Shaping a nanobody against a Paraburkholderia protein

The target is a carboxypeptidase regulatory-like domain-containing protein from Paraburkholderia, possibly just one domain of it: MPGSDIPVGHDRGIAYVTGGVGQDEATALRRLAPGYSMRATFTTASGEFLSGVAVQIFGSDGKVVFAGTSAGPYLFARLPSGHYRVVASFDGVQRTRALYVPMRGSVRFTLTWPTSRAASSN

The starting binder is a nanobody: EVQLVESGGGLVQTGDSLRLSCAASGSLTSGYVMAWFRQAPGKQRELVARVLNADNAFYADFAKVRFTISRDTAKQTVYLQMSSLRPEDTAVYYCAVYTGIYLYWGQGTQVTVSS

The target site combines loop residues (Asp5 to Pro7, Val21, Gly22, Glu48 to Ser51, Ala71, Gly72), strand residues (Thr18, Gly19, Thr44, Gly52, Thr69, Ser70, Phe90) and the helical Asp24 and Glu25. Numbering is sequential along each chain, with no antibody scheme. All structures and binding effects here are computed, not measured. Mutations are always in the binder, and each variant is built on and compared with the reference, the best design so far. Initially that is the starting nanobody, which has no reliably modelled pose.

Does p.Val33Ile/p.Tyr102Ala improve binding? No; predicted binding is neither better nor worse. Enlarging a hydrophobic CDR1 side chain while removing a CDR3 ring leaves the pose uncertain, and neither mutation is kept.

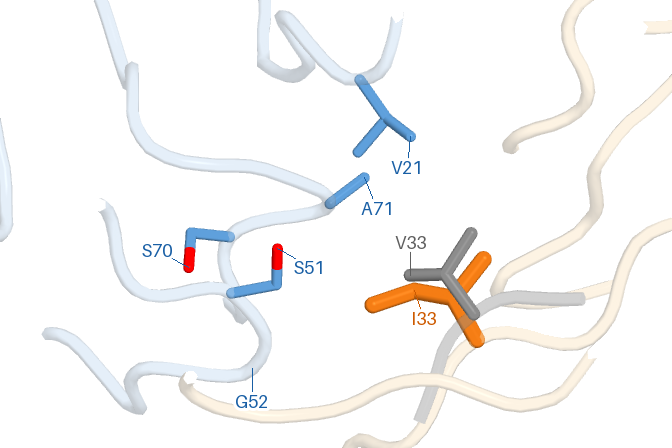
p.Val33Ile near target Val21, Ser51 and Ala71, with the old side chain gray, the new one orange and target residues blue. Here and below, any dashes link polar atoms that lie close in one sampled model; some don't hold up in repeat predictions, and the text doesn't count them.

Is p.Val33Ile/p.Phe58Tyr/p.Tyr98Phe likely to make the binder stickier? No, predicted binding is about unchanged, so the reference stays. A pose does emerge, however: binder Ile33 rests against target Ala71, Tyr58 in CDR2 against Ile6 and Glu25, and Phe98 in CDR3 against Val21. These largely hydrophobic pairings look sensible, yet bring no overall gain.

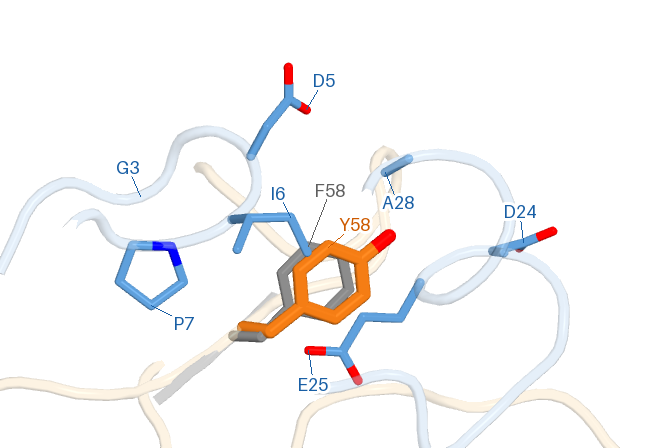
p.Phe58Tyr with target Ile6, Pro7 and Glu25.

Does p.Asn56Glu/p.Tyr102Asn favour or disfavour binding? It disfavours predicted binding and is dropped. CDR2 gains a negative charge, which might suit this acidic site poorly, and CDR3 loses a ring, but there is no dependable pose to check against.

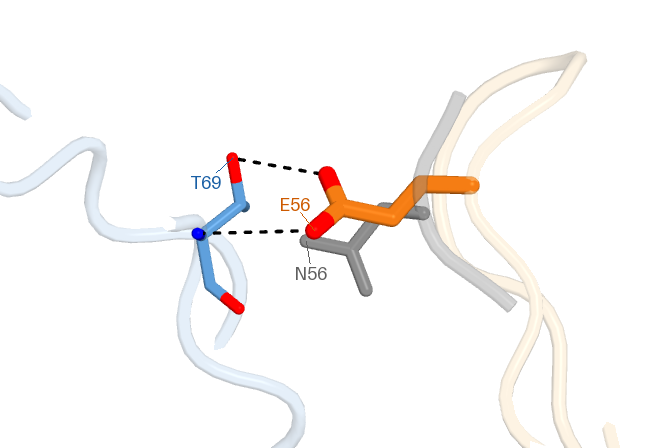
p.Asn56Glu near target Thr69, with the old binder overlaid on the new pose.

Is binding diminished in p.Ala57Lys/p.Phe58Asn? Yes, the prediction is weaker, and the variant is discarded. Its pose is unresolved, though a small amide at binder position 58 offers much less hydrophobic surface than a ring. The new lysine could also be responsible.

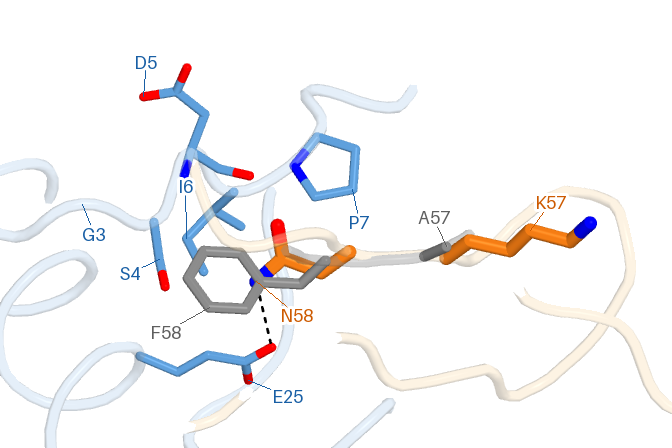
p.Ala57Lys/p.Phe58Asn with target Asp5, Ile6, Pro7 and Glu25.

Does binding rise after p.Thr29Tyr/p.Val33Asp? No, it is predicted to fall, and the reference stands. No firm pose appears. Burying a carboxylate where binder Ile33 earlier met target Ala71 could be costly, although the bulkier residue 29 is not tested separately.

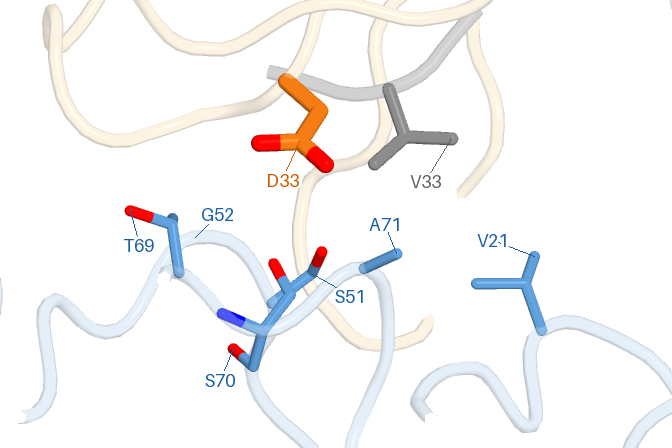
p.Val33Asp with target Val21, Ser51 and Ala71.

Is p.Arg50Tyr/p.Phe58Tyr/p.Tyr59His an improvement? No, it is a predicted regression and is set aside. Binder Tyr58 appeared earlier without a net penalty, so suspicion falls on its CDR2 companions, one of which removes a positive charge. The pose is too uncertain to say more.

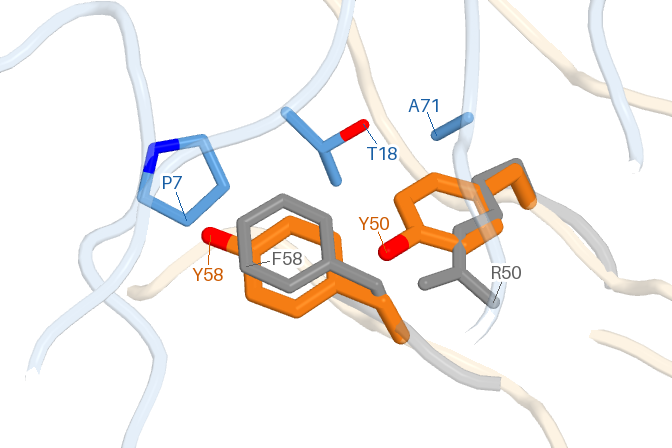
p.Arg50Tyr and p.Phe58Tyr near target Pro7, Thr18 and Ala71, with the old binder overlaid on the new pose.

Should p.Val33Ser/p.Arg50Lys/p.Tyr102Gly make the binder stickier? No, it is expected to be less sticky and is not kept. Serine and glycine shed hydrophobic surface, while lysine keeps arginine's charge with fewer hydrogen-bond donors. Without a settled pose, contacts cannot explain the loss.

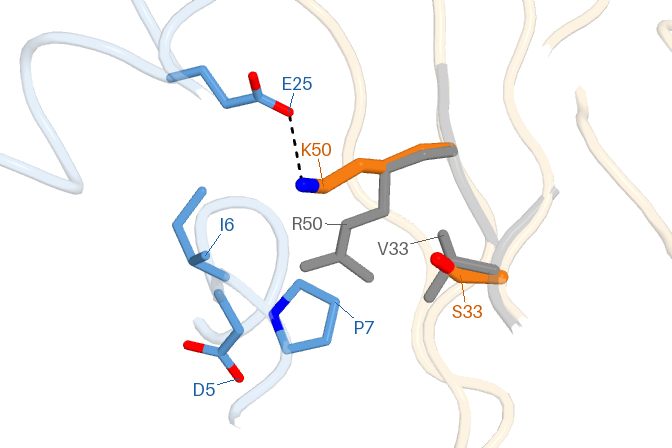
p.Val33Ser/p.Arg50Lys near target Asp5, Ile6 and Glu25, with the old binder overlaid on the new pose.

How does p.Phe58Tyr/p.Ile101Ala/p.Tyr102Val affect binding? It favours predicted binding, and becomes the reference. A defined pose replaces the uncertain one, with binder Tyr58 against target Ile6 and Glu25. Ala101 only grazes target Thr44 and Glu48 to Leu50, and Val102 makes no lasting contact. Tyr58 made the same contacts earlier without a gain, so the slimmer CDR3 may help the nanobody settle, though no mutation is isolated.

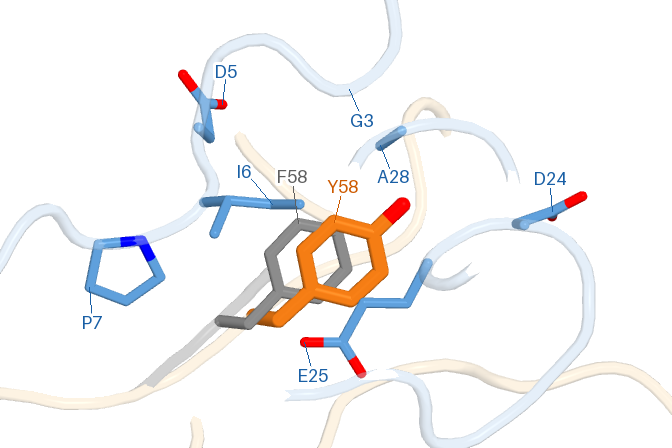
p.Phe58Tyr with target Asp5, Ile6, Asp24 and Glu25.

Does p.Ala57Leu/p.Tyr58Glu diminish binding? Yes, predicted binding drops sharply, and the variant is rejected. The pose dissolves. Glutamate replaces the ring lying on target Ile6 and Glu25, plausibly setting acid against acid, while leucine adds bulk where binder Ala57 only skimmed target Asp5 and Pro7.

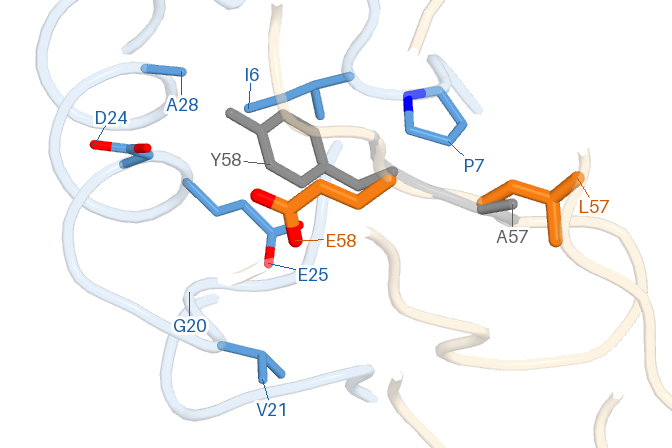
p.Ala57Leu/p.Tyr58Glu overlaid on the earlier pose, near target Ile6, Pro7 and Glu25.

Does binding rise with p.Asn53Thr/p.Leu103Ile? Yes, it rises in the prediction, and both mutations are carried forward. Neither position touches the target steadily, before or after. Elsewhere, the backbone of binder Gly100 gains a hydrogen bond to target Ser51, and binder Asp61 loses contact with target Pro2. The new beta-branched side chains may act indirectly, by shaping CDR2 and CDR3.

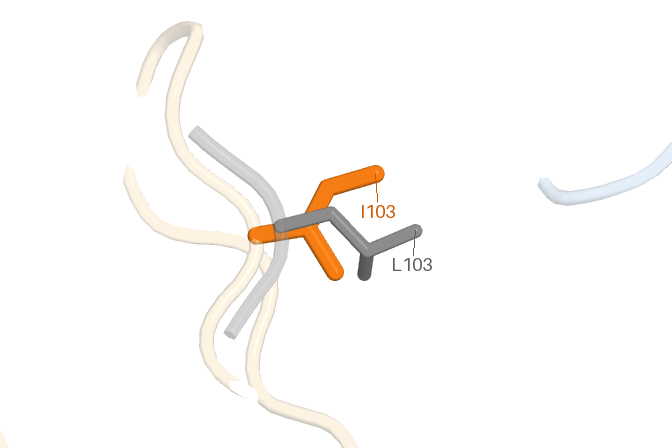
p.Leu103Ile, with no target residue close enough to draw.

Does p.Gly31Thr/p.Tyr58Arg/p.Tyr98Asn represent an improvement? No, it is a large predicted regression, and the reference holds. The pose becomes unreliable as two binder rings go: Tyr58 from target Asp5, Ile6 and Glu25, and Tyr98 from Val21. Arginine might seem suited to those acids, but does not rescue this combination. Threonine may also crowd the spot where binder Gly31 brushed target Gly52, Thr69 and Ser70.

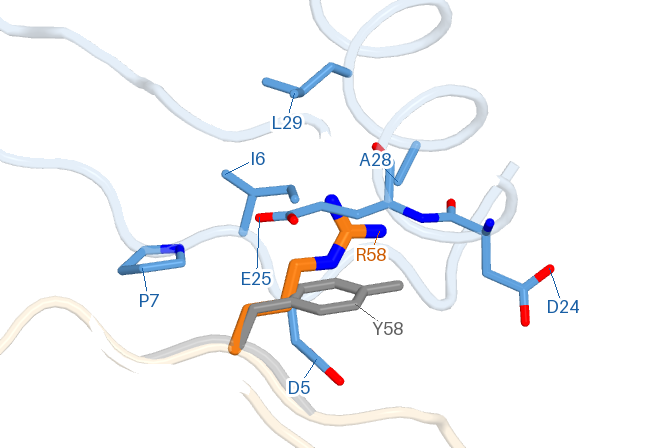
p.Tyr58Arg overlaid on the earlier pose, near target Asp5, Ile6 and Glu25.

Is p.Val33Ile/p.Tyr98Phe/p.Thr99Ser likely to be stickier? Yes, it is predicted to be stickier and takes over as the reference. Binder residue 33 still meets target Ala71, now with an extra carbon, and residue 98 still covers Val21 without its hydroxyl. Ser99 gives up threonine's light touch on target Ser51. Binder Thr29 and Leu52 gain contacts with target Phe90 and Thr69 respectively, while binder Leu47 leaves Val21. The first two mutations featured in an earlier neutral variant, so any benefit from them seems to depend on context.

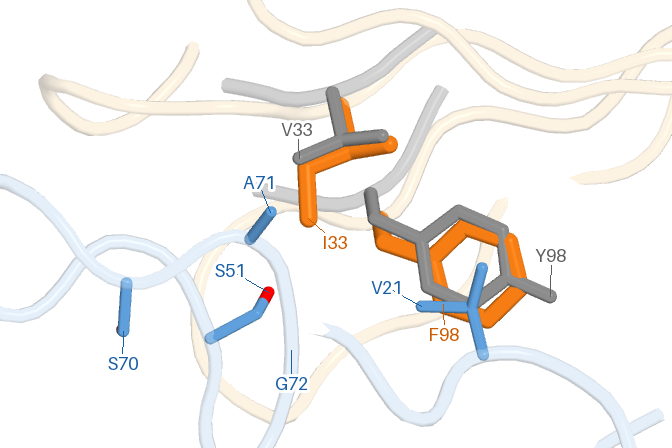
p.Val33Ile and p.Tyr98Phe with target Val21, Ser51 and Ala71.

Does p.Leu52Pro/p.Gly100Lys/p.Ile103Ala favour binding or disfavour it? It strongly disfavours predicted binding and is abandoned. No clear pose survives. Binder Leu52 lay against target Thr69 and Ala71, and proline both shortens it and constrains the backbone. Gly100 hydrogen-bonded to target Ser51, a close approach that lysine may obstruct. Ile103 had no stable target contact to lose.

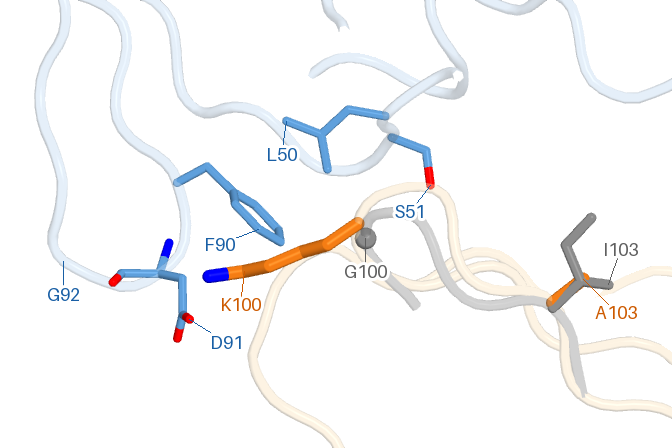
p.Gly100Lys and p.Ile103Ala overlaid on the earlier pose, near target Leu50, Ser51 and Phe90.

Is binding diminished in p.Asn56Ser/p.Ala57Thr? No; predicted binding is enhanced, making this the reference. Binder Asn56 grazed target Pro7, Thr18 and Ala71, whereas serine grazes only Ala71. Residue 57 keeps its faint contact with Pro7, and binder framework Leu47 now rests on target Gly22. A smaller residue 56 may let the binder seat better, but these light contacts explain little.

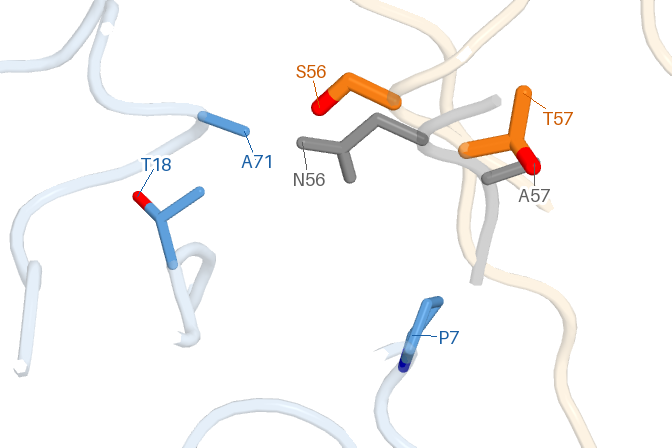
p.Asn56Ser/p.Ala57Thr with target Pro7, Thr18 and Ala71.

Does binding rise after p.Ser56Ile/p.Phe98Leu? No, it falls steeply in the prediction, and neither mutation is kept. Binder Ile56 reaches target Tyr16 and Thr18 as well as Ala71, but only lightly. Leu98 still contacts target Val21, while binder Leu47 loses Gly22. Added bulk at 56 or the missing flat ring at 98 may spoil the fit.

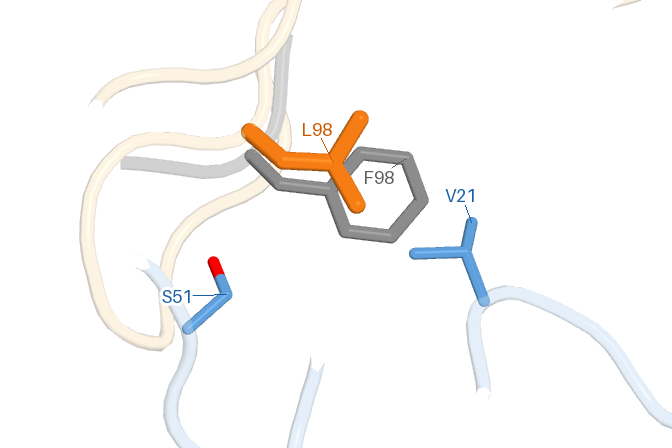
p.Phe98Leu with target Val21 and Ser51.

Is p.Ser30Ala/p.Ile33Pro/p.Thr57Ser an improvement? No, it is a major predicted regression and is discarded. The pose is lost. Binder Ser30 and Thr57 only brushed target Gly52 and Pro7 respectively, so the likelier cause is proline, which replaces the isoleucine against Ala71 and may distort CDR1.

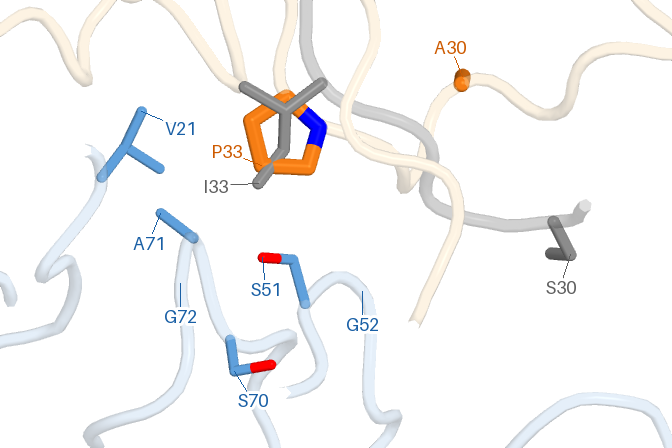
p.Ser30Ala and p.Ile33Pro with target Val21, Gly52 and Ala71.

The best design is the p.Asn56Ser/p.Ala57Thr variant, with a confidently modelled interface and far better predicted binding than the start: EVQLVESGGGLVQTGDSLRLSCAASGSLTSGYIMAWFRQAPGKQRELVARVLTADSTYYADFAKVRFTISRDTAKQTVYLQMSSLRPEDTAVYYCAVFSGAVIYWGQGTQVTVSS

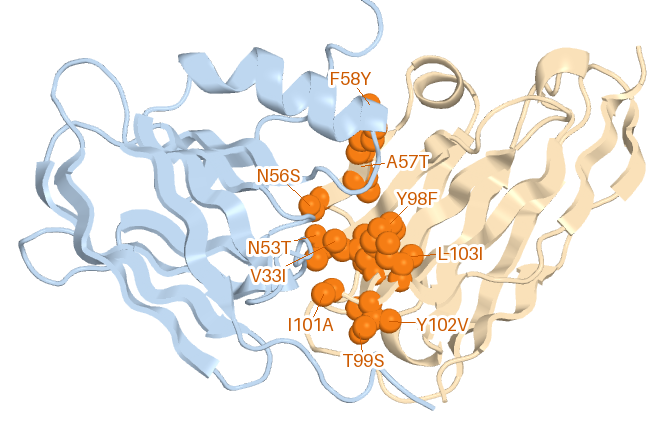
The final complex, with the target pale blue, the binder pale orange and side chains that differ from the start as orange spheres.

So what does this target want? The predictions favour hydrophobic cover for its small nonpolar side chains: binder Ile33 on Ala71, Leu52 on Thr69 and Ala71, and an aromatic residue 98 on Val21. Binder Tyr58 lies across target Ile6 and Glu25, with Thr29 on Phe90 and Leu47 on Gly22 extending the footprint.

They also favour positive partners for the target's acids. Binder Arg50 forms a salt bridge with target Glu25, hydrogen-bonds to the Thr18 backbone and contacts Val21, which may explain why both variants replacing it fare worse. Binder Lys64 pairs with target Asp5, although binder Asp61 remains a like charge nearby. Glycine at binder position 100 allows backbone hydrogen bonds to target Ser51, and compact residues appear to suit 56, 101 and 102.

The predictions argue against losing the rings at 58 and 98, polar residues at 33, proline at 33 or 52, and bulk at 56 or 100. Every variant combines mutations, so these preferences remain inferences.